# Mutating a minibinder against a SocA-like Panacea domain

Target, an antitoxin SocA-like Panacea domain-containing protein (possibly one domain of it): MYDVLTVADAILKIAKSKGVSLTPMQLMKLVYIAHGWSLGLRGIDLFRNRIEAWQYGPVMPDLYHATKQFGRNPIPLHMVGEGPPPVSMEDVDFLTDVFDKYGHLSGPQLSYLTHQSGTPWDTVYHPELRGVEIPDDLISSHYKDLLRGRRPMNVGA

Starting binder, 88 residues: GVEVNEDIKNLVREYLVEYGMPDLIEEAIEVLKEYDGMEPLEALAILSELIKKAVKAGDDDMAMIYRAVYFVIGQVHPKSYKKFRASQ

Predicted complex (target, then binder):
Amino acid sequence: MYDVLTVADAILKIAKSKGVSLTPMQLMKLVYIAHGWSLGLRGIDLFRNRIEAWQYGPVMPDLYHATKQFGRNPIPLHMVGEGPPPVSMEDVDFLTDVFDKYGHLSGPQLSYLTHQSGTPWDTVYHPELRGVEIPDDLISSHYKDLLRGRRPMNVGA
Amino acid sequence: GVEVNEDIKNLVREYLVEYGMPDLIEEAIEVLKEYDGMEPLEALAILSELIKKAVKAGDDDMAMIYRAVYFVIGQVHPKSYKKFRASQ
């Protein structure tokens, strides 16, 4: 189980190796989706950090605060460190598969997938409340349902 | 109905600033004004369809504008938001 910033750095390095820069919103949603598929496919918590239901979808506040300085702009590739992704080779392979399936979508497109009716975000989101946690159990159940009802990775998040 | 006053306009501004999109504020305020006096449930239904269309078209700016207006109306009218989501 990693820190969320370690997972984010791994995804940024995978993207950089393919010549792709990511916005904070893209990164946020890709990290969330990777955690969801890790729970659904492998039964593994990818990171330990809190996931909250914000108006714009699932957010890890620790990642939000680390990236908010970039606004809607891509995180510059020169700020992504050299060297291998700081995760196991098995997790590099897993995160690369997730990136290959979702990394072409914009931040708004990725956010829309997480807002659909019946998603974990939708289940807990209340407009009167702020920062409601999205429990791993809801996320795990949702991604297992996607796996059972659909062929993997190219449907809703 | 939806009452477009300075408080709801400020909520739209705060939403877009929080997500790093202050350049969209002026257009989002103009969109918000089009819902002045409308029943919140009706506004949410219309905006939900506009979001869907903008996302399908890859119009990221309009998707964000409609979402800002949609969620702020839902925040100010939480009973209508809950009723709309229950119908989905």

The target site includes loop residues Trp54, Gln55, Tyr56 and Arg72, a helical face bearing Pro108, Gln109, Tyr112 and His115, and a stretch from Trp121 to Arg130. All structures and binding outcomes here are computed, not measured. Each candidate mutates the working design, the best binder so far, and is compared with it.

## Asp60Thr + Arg67Val + Arg85Tyr

How does Asp60Thr + Arg67Val + Arg85Tyr rate for binding?

Result: Very harmful, most likely, with no reliable pose predicted. In the working design, binder Asp60 hydrogen-bonds to target Ser106, Arg67 rests on target Tyr112, and Arg85 forms a salt bridge with target Asp122. Removing three charged side chains may cost too much, but their effects cannot be separated.

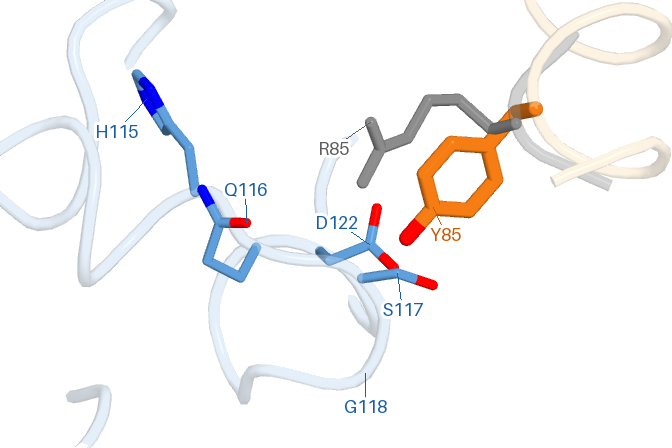
Arg85Tyr is laid onto the earlier pose near target His115 and Asp122, with the old side chain gray, the new orange and the target blue. Each close-up shows one of several predicted models, with close polar atoms joined by dashes; the text goes by what most predictions agree on, which may be fewer bonds.

## Tyr15Phe

What binding outcome is expected from Tyr15Phe?

Result: Likely impaired. Without its hydroxyl, this helix 1 ring still meets target Gln55 and adds Tyr56. Elsewhere, binder Arg67 leaves target Tyr112, and Arg85 loses its hydrogen bond to the target His115 backbone. Those distant losses may outweigh the local gain.

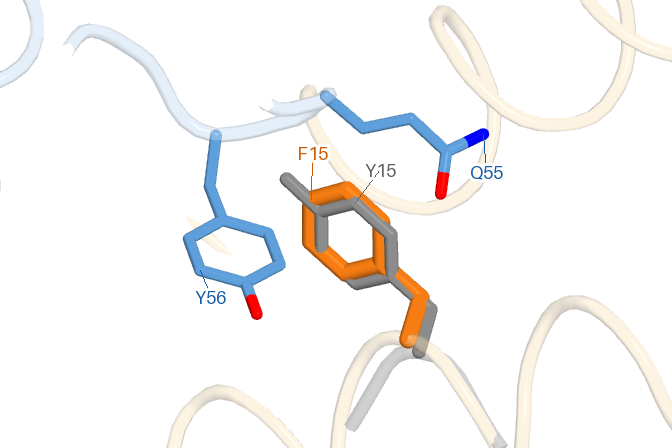
Tyr15Phe is shown with target Gln55 and Tyr56.

## Asp60Glu + Phe71Met + Gln88Arg

Does Asp60Glu + Phe71Met + Gln88Arg make the association less stable?

Result: Yes, it is predicted to be far less stable, and the pose is uncertain. Binder Phe71 originally contacts target Gln55, His115, Trp121 and Tyr125, while Gln88 only grazes target Ser117. A flexible methionine might fit poorly, or the longer Glu60 might miss target Ser106; neither is tested alone.

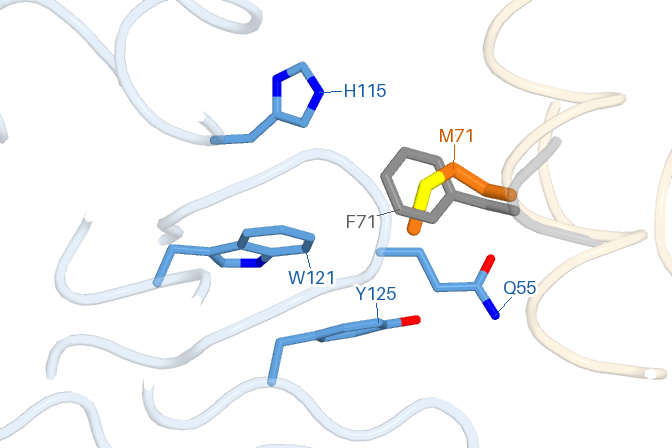
Phe71Met is shown with target Gln55, His115, Trp121 and Tyr125.

## Glu18Arg

How does Glu18Arg rate for binding?

Result: Very harmful, most likely, with no dependable pose. Binder Glu18, in helix 1, has a salt bridge with target Arg130 and a backbone hydrogen bond to target Tyr64. Arginine plausibly turns that charge attraction into repulsion.

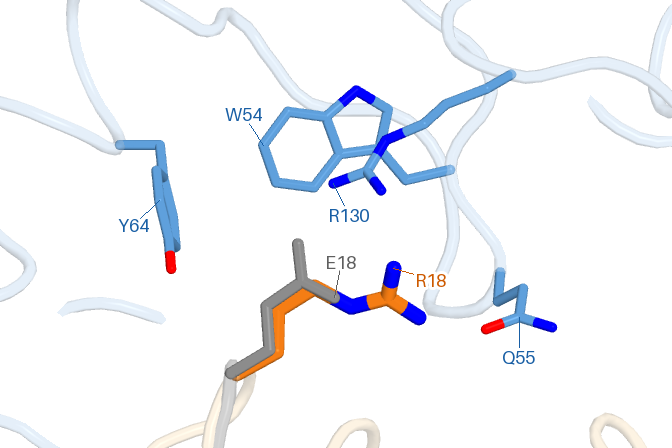
Glu18Arg is laid onto the earlier pose near target Trp54, Tyr64 and Arg130.

## Met21Asp

What binding outcome is expected from Met21Asp?

Result: Likely much impaired, with no convincing pose. Binder Met21, in the loop after helix 1, lies against target Arg72. Aspartate might seem a natural partner, but binder Asp23 and Asp61 already pair with that arginine. This spot may instead need a flexible, nonpolar side chain.

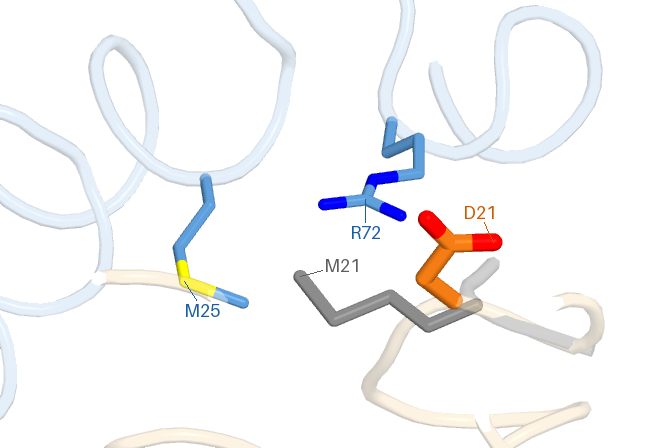
Met21Asp is laid onto the earlier pose near target Met25 and Arg72.

## Phe71Leu

Does Phe71Leu make the association less stable?

Result: No, it is predicted to become more stable. This helix 4 position keeps target Gln55 and trades His115, Trp121 and Tyr125 for Tyr56. The binder's backbone at Met64 and Ala68 gains hydrogen bonds to target Tyr56, and binder Tyr19 reaches target Met25, although Arg67 leaves target Tyr112. The smaller leucine may let the helix settle around that Tyr56 ring. Phe71Leu is carried forward.

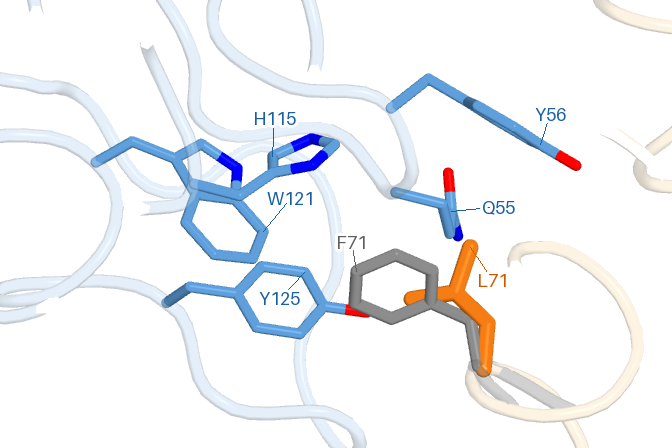
Phe71Leu is shown with target Gln55, Tyr56, His115, Trp121 and Tyr125.

## Arg67Phe

How does Arg67Phe rate for binding?

Result: Beneficial, most likely. Binder Arg67, in helix 4, now lies against target Tyr56 and His115 and hydrogen-bonds to the latter. Phenylalanine gives up that bond but touches both rings and Tyr112 too. Filling this aromatic cluster seems to outweigh even binder Tyr19's lost contacts with target Trp54 and the Tyr56 backbone. Arg67Phe joins the working design.

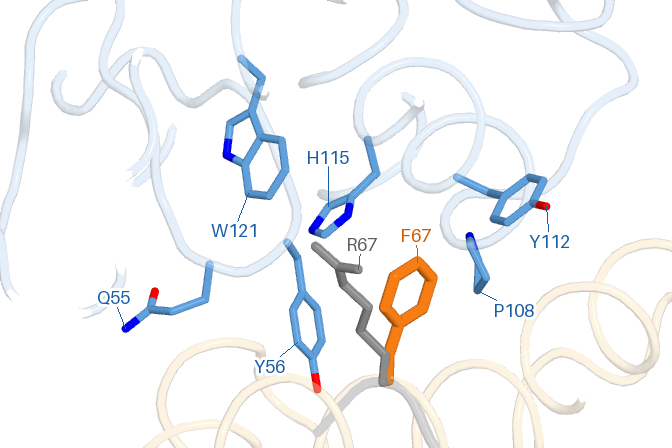
Arg67Phe is shown with target Tyr56, Tyr112 and His115.

## Glu18Asp + Asp61Glu + Ala68Tyr

What binding outcome is expected from Glu18Asp + Asp61Glu + Ala68Tyr?

Result: Likely much impaired. The shorter Asp18 stops packing against target Trp54 and Tyr64, and the longer Glu61 loses the salt bridge to target Arg72. Tyr68 touches target Tyr56 in place of a backbone hydrogen bond, while binder Met64 loses target Met25 and Tyr56 packing. Misplaced acids, crowding or both could be responsible.

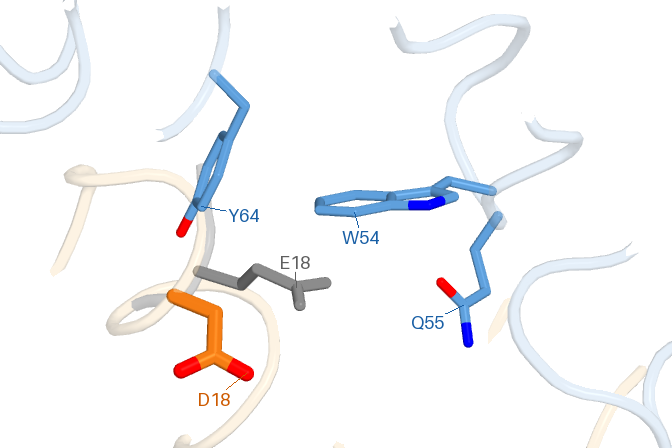
Glu18Asp is shown with target Trp54, Gln55 and Tyr64.

## Val55Tyr

Does Val55Tyr make the association less stable?

Result: Yes, it is predicted to be far less stable. Both side chains reach from helix 3 to target Gln109 and Tyr112, but tyrosine loses the backbone hydrogen bond to Gln109. Binder Lys52 also leaves target Tyr112. The large ring may hold the two helices apart.

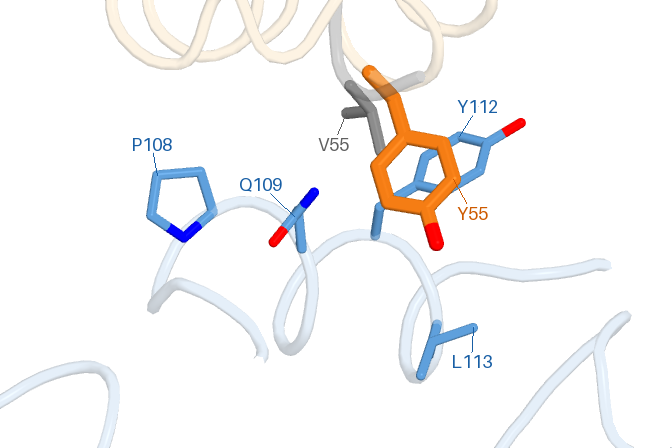
Val55Tyr is shown with target Pro108, Gln109, Tyr112 and Leu113.

## Tyr15Phe, with Phe67 and Leu71 in place

How does Tyr15Phe rate for binding in this background?

Result: Neutral, most likely. The ring again adds target Tyr56 to Gln55. Binder Tyr19 and Gln75 gain hydrogen bonds to the same target loop, while Ala68 loses one. The earlier penalty is absent, suggesting that the hydroxyl's value depends on the rest of the interface. Tyr15 stays.

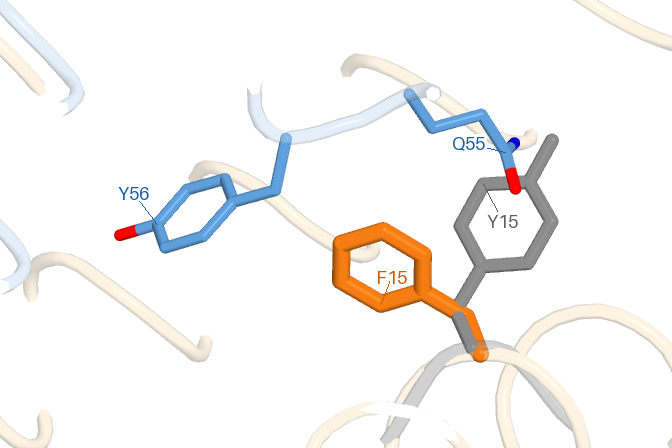
Tyr15Phe is shown beside target Gln55 and Tyr56.

## Leu11Lys + Met64Asn + Lys82Leu

What binding outcome is expected from Leu11Lys + Met64Asn + Lys82Leu?

Result: Likely improved. Asn64, in helix 4, replaces methionine's packing against target Met25, Tyr56 and Pro108 with a side-chain hydrogen bond to Tyr56. Leu82, in helix 5, rests on target His126, which lysine only brushes. Position 11 has no lasting target contact either way. Binder Tyr15 and Tyr19 also gain contacts along the target's Trp54–Tyr56 loop. A closer fit there may help, but no mutation can be credited alone. All three are carried forward.

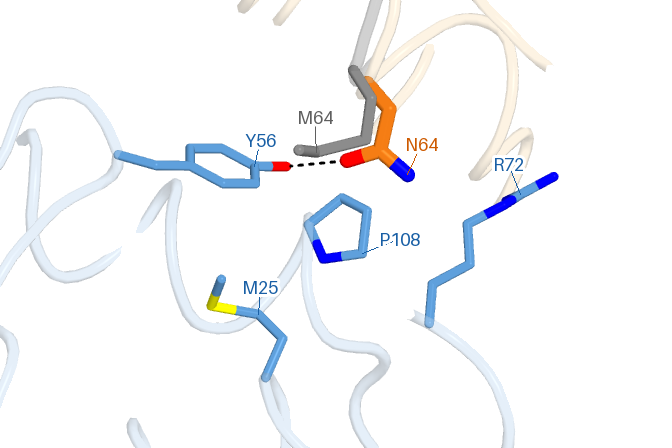
Met64Asn is shown with target Met25, Tyr56, Arg72 and Pro108.

## Tyr15Ile + Glu18Met + Phe67Met

Does Tyr15Ile + Glu18Met + Phe67Met make the association less stable?

Result: No, predicted stability is about the same. Ile15 keeps target Gln55 and Tyr56. Met18 loses target Trp54 and the Arg130 salt bridge but keeps its backbone bond to Tyr64. Met67 holds target Tyr56 and Tyr112 but drops His115. New contacts, such as binder Met21 with target Tyr56, may compensate, and the salt bridge appears dispensable here. The working design is unchanged.

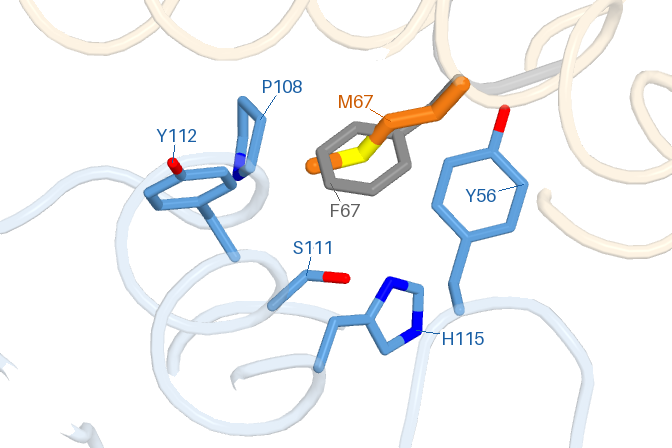
Phe67Met is shown with target Tyr56, Tyr112 and His115.

## Asp23Gly

How does Asp23Gly rate for binding?

Result: Harmful, most likely. Binder Asp23, in helix 2, forms a salt bridge with target Arg72, whereas glycine makes no lasting contact. Binder Glu18, Tyr19 and Leu71 each lose a packing partner too. The missing charge probably matters, and glycine may also loosen the helix.

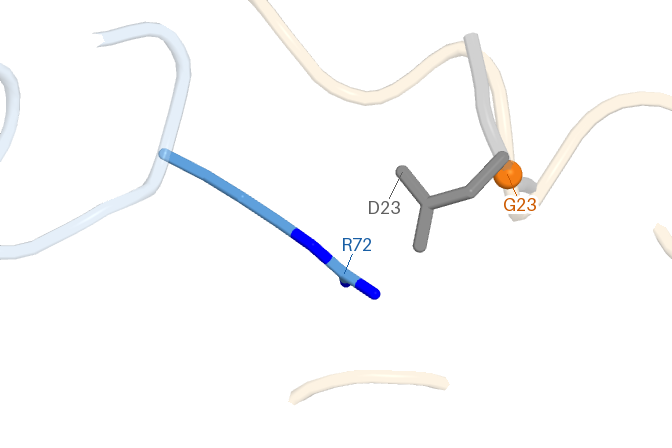
Asp23Gly is shown with target Arg72.

## Tyr19Arg + Leu71Met + Tyr81Arg

What binding outcome is expected from Tyr19Arg + Leu71Met + Tyr81Arg?

Result: Likely much impaired, with no trustworthy pose. Binder Tyr19 contacts target Met25, Trp54 and Tyr56 and hydrogen-bonds to that loop's backbone. Leu71 meets the same loop, and Tyr81 rests on target Tyr125 and Pro127. Arginines probably suit these largely nonpolar surfaces poorly, though Met71 may contribute.

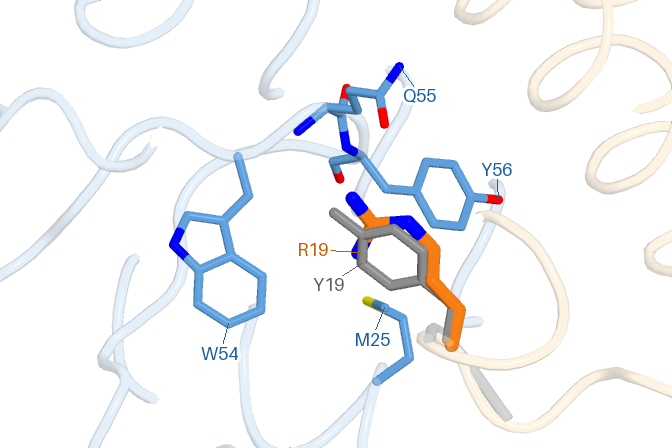
Tyr19Arg is laid onto the earlier pose near target Met25, Trp54, Gln55 and Tyr56.

## Met21Trp

Does Met21Trp make the association less stable?

Result: Yes, it is predicted to become less stable. Tryptophan keeps target Arg72 and adds Met25 and Tyr56. However, binder Tyr15 and Phe67 lose target Tyr56, and Leu24 loses target Arg72. The bulky ring seems to gain contacts at its neighbors' expense.

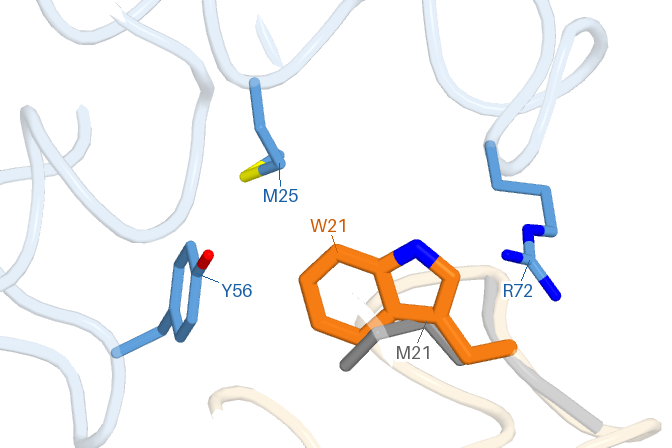
Met21Trp is shown with target Met25, Tyr56 and Arg72.

## Tyr81Leu + Leu82Val + Arg85Trp

How does Tyr81Leu + Leu82Val + Arg85Trp rate for binding?

Result: Very harmful, most likely, and the pose is unresolved. These helix 5 mutations shrink the side chains facing target Tyr125, His126 and Pro127. They also remove the arginine that bonds to target Asp122 and the His115 backbone. Either kind of loss could unseat the helix.

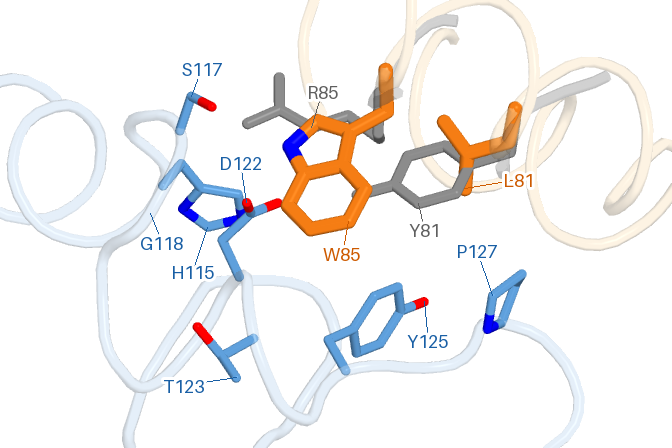
Arg85Trp and Tyr81Leu are laid onto the earlier pose near target His115, Asp122, Tyr125 and Pro127.

## The overall best design

Which binder comes out ahead?

The one carrying Leu11Lys + Met64Asn + Arg67Phe + Phe71Leu + Lys82Leu is predicted to bind far better than the start, with a confidently modelled interface.

Final binder: GVEVNEDIKNKVREYLVEYGMPDLIEEAIEVLKEYDGMEPLEALAILSELIKKAVKAGDDDMANIYFAVYLVIGQVHPKSYLKFRASQ

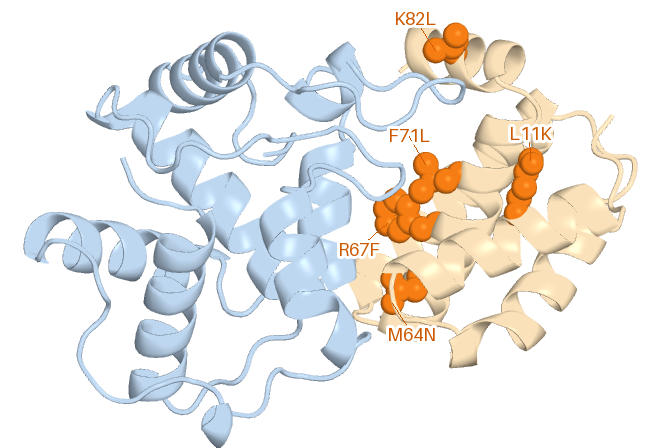
The final complex has the target pale blue, the binder pale orange and the mutated side chains as orange spheres.

## What does this target want from a binder?

The predictions favor a close fit around target Tyr56: leucine over phenylalanine at binder position 71, and phenylalanine over arginine at 67, where it also meets target Tyr112 and His115. Binder Tyr19, a hydrophobic residue at 15 and the hydrogen-bonding Asn64 complete this patch, though Asn64 is tested only in combination.

Around target Arg72, they favor flexible, nonpolar Met21 and acidic Asp23, accompanied by Asp61. Compact Val55 suits target Gln109 and Tyr112. The best design also keeps Asp60 by target Ser106, Tyr81 and Leu82 against the target's Tyr125–Pro127 stretch, and Arg85 by target Asp122, although these lack individual tests.

The predictions argue against arginine at binder position 18, aspartate at 21, glycine at 23 and large rings at 21 or 55. Extra contacts at one position seem to help little when they displace those nearby.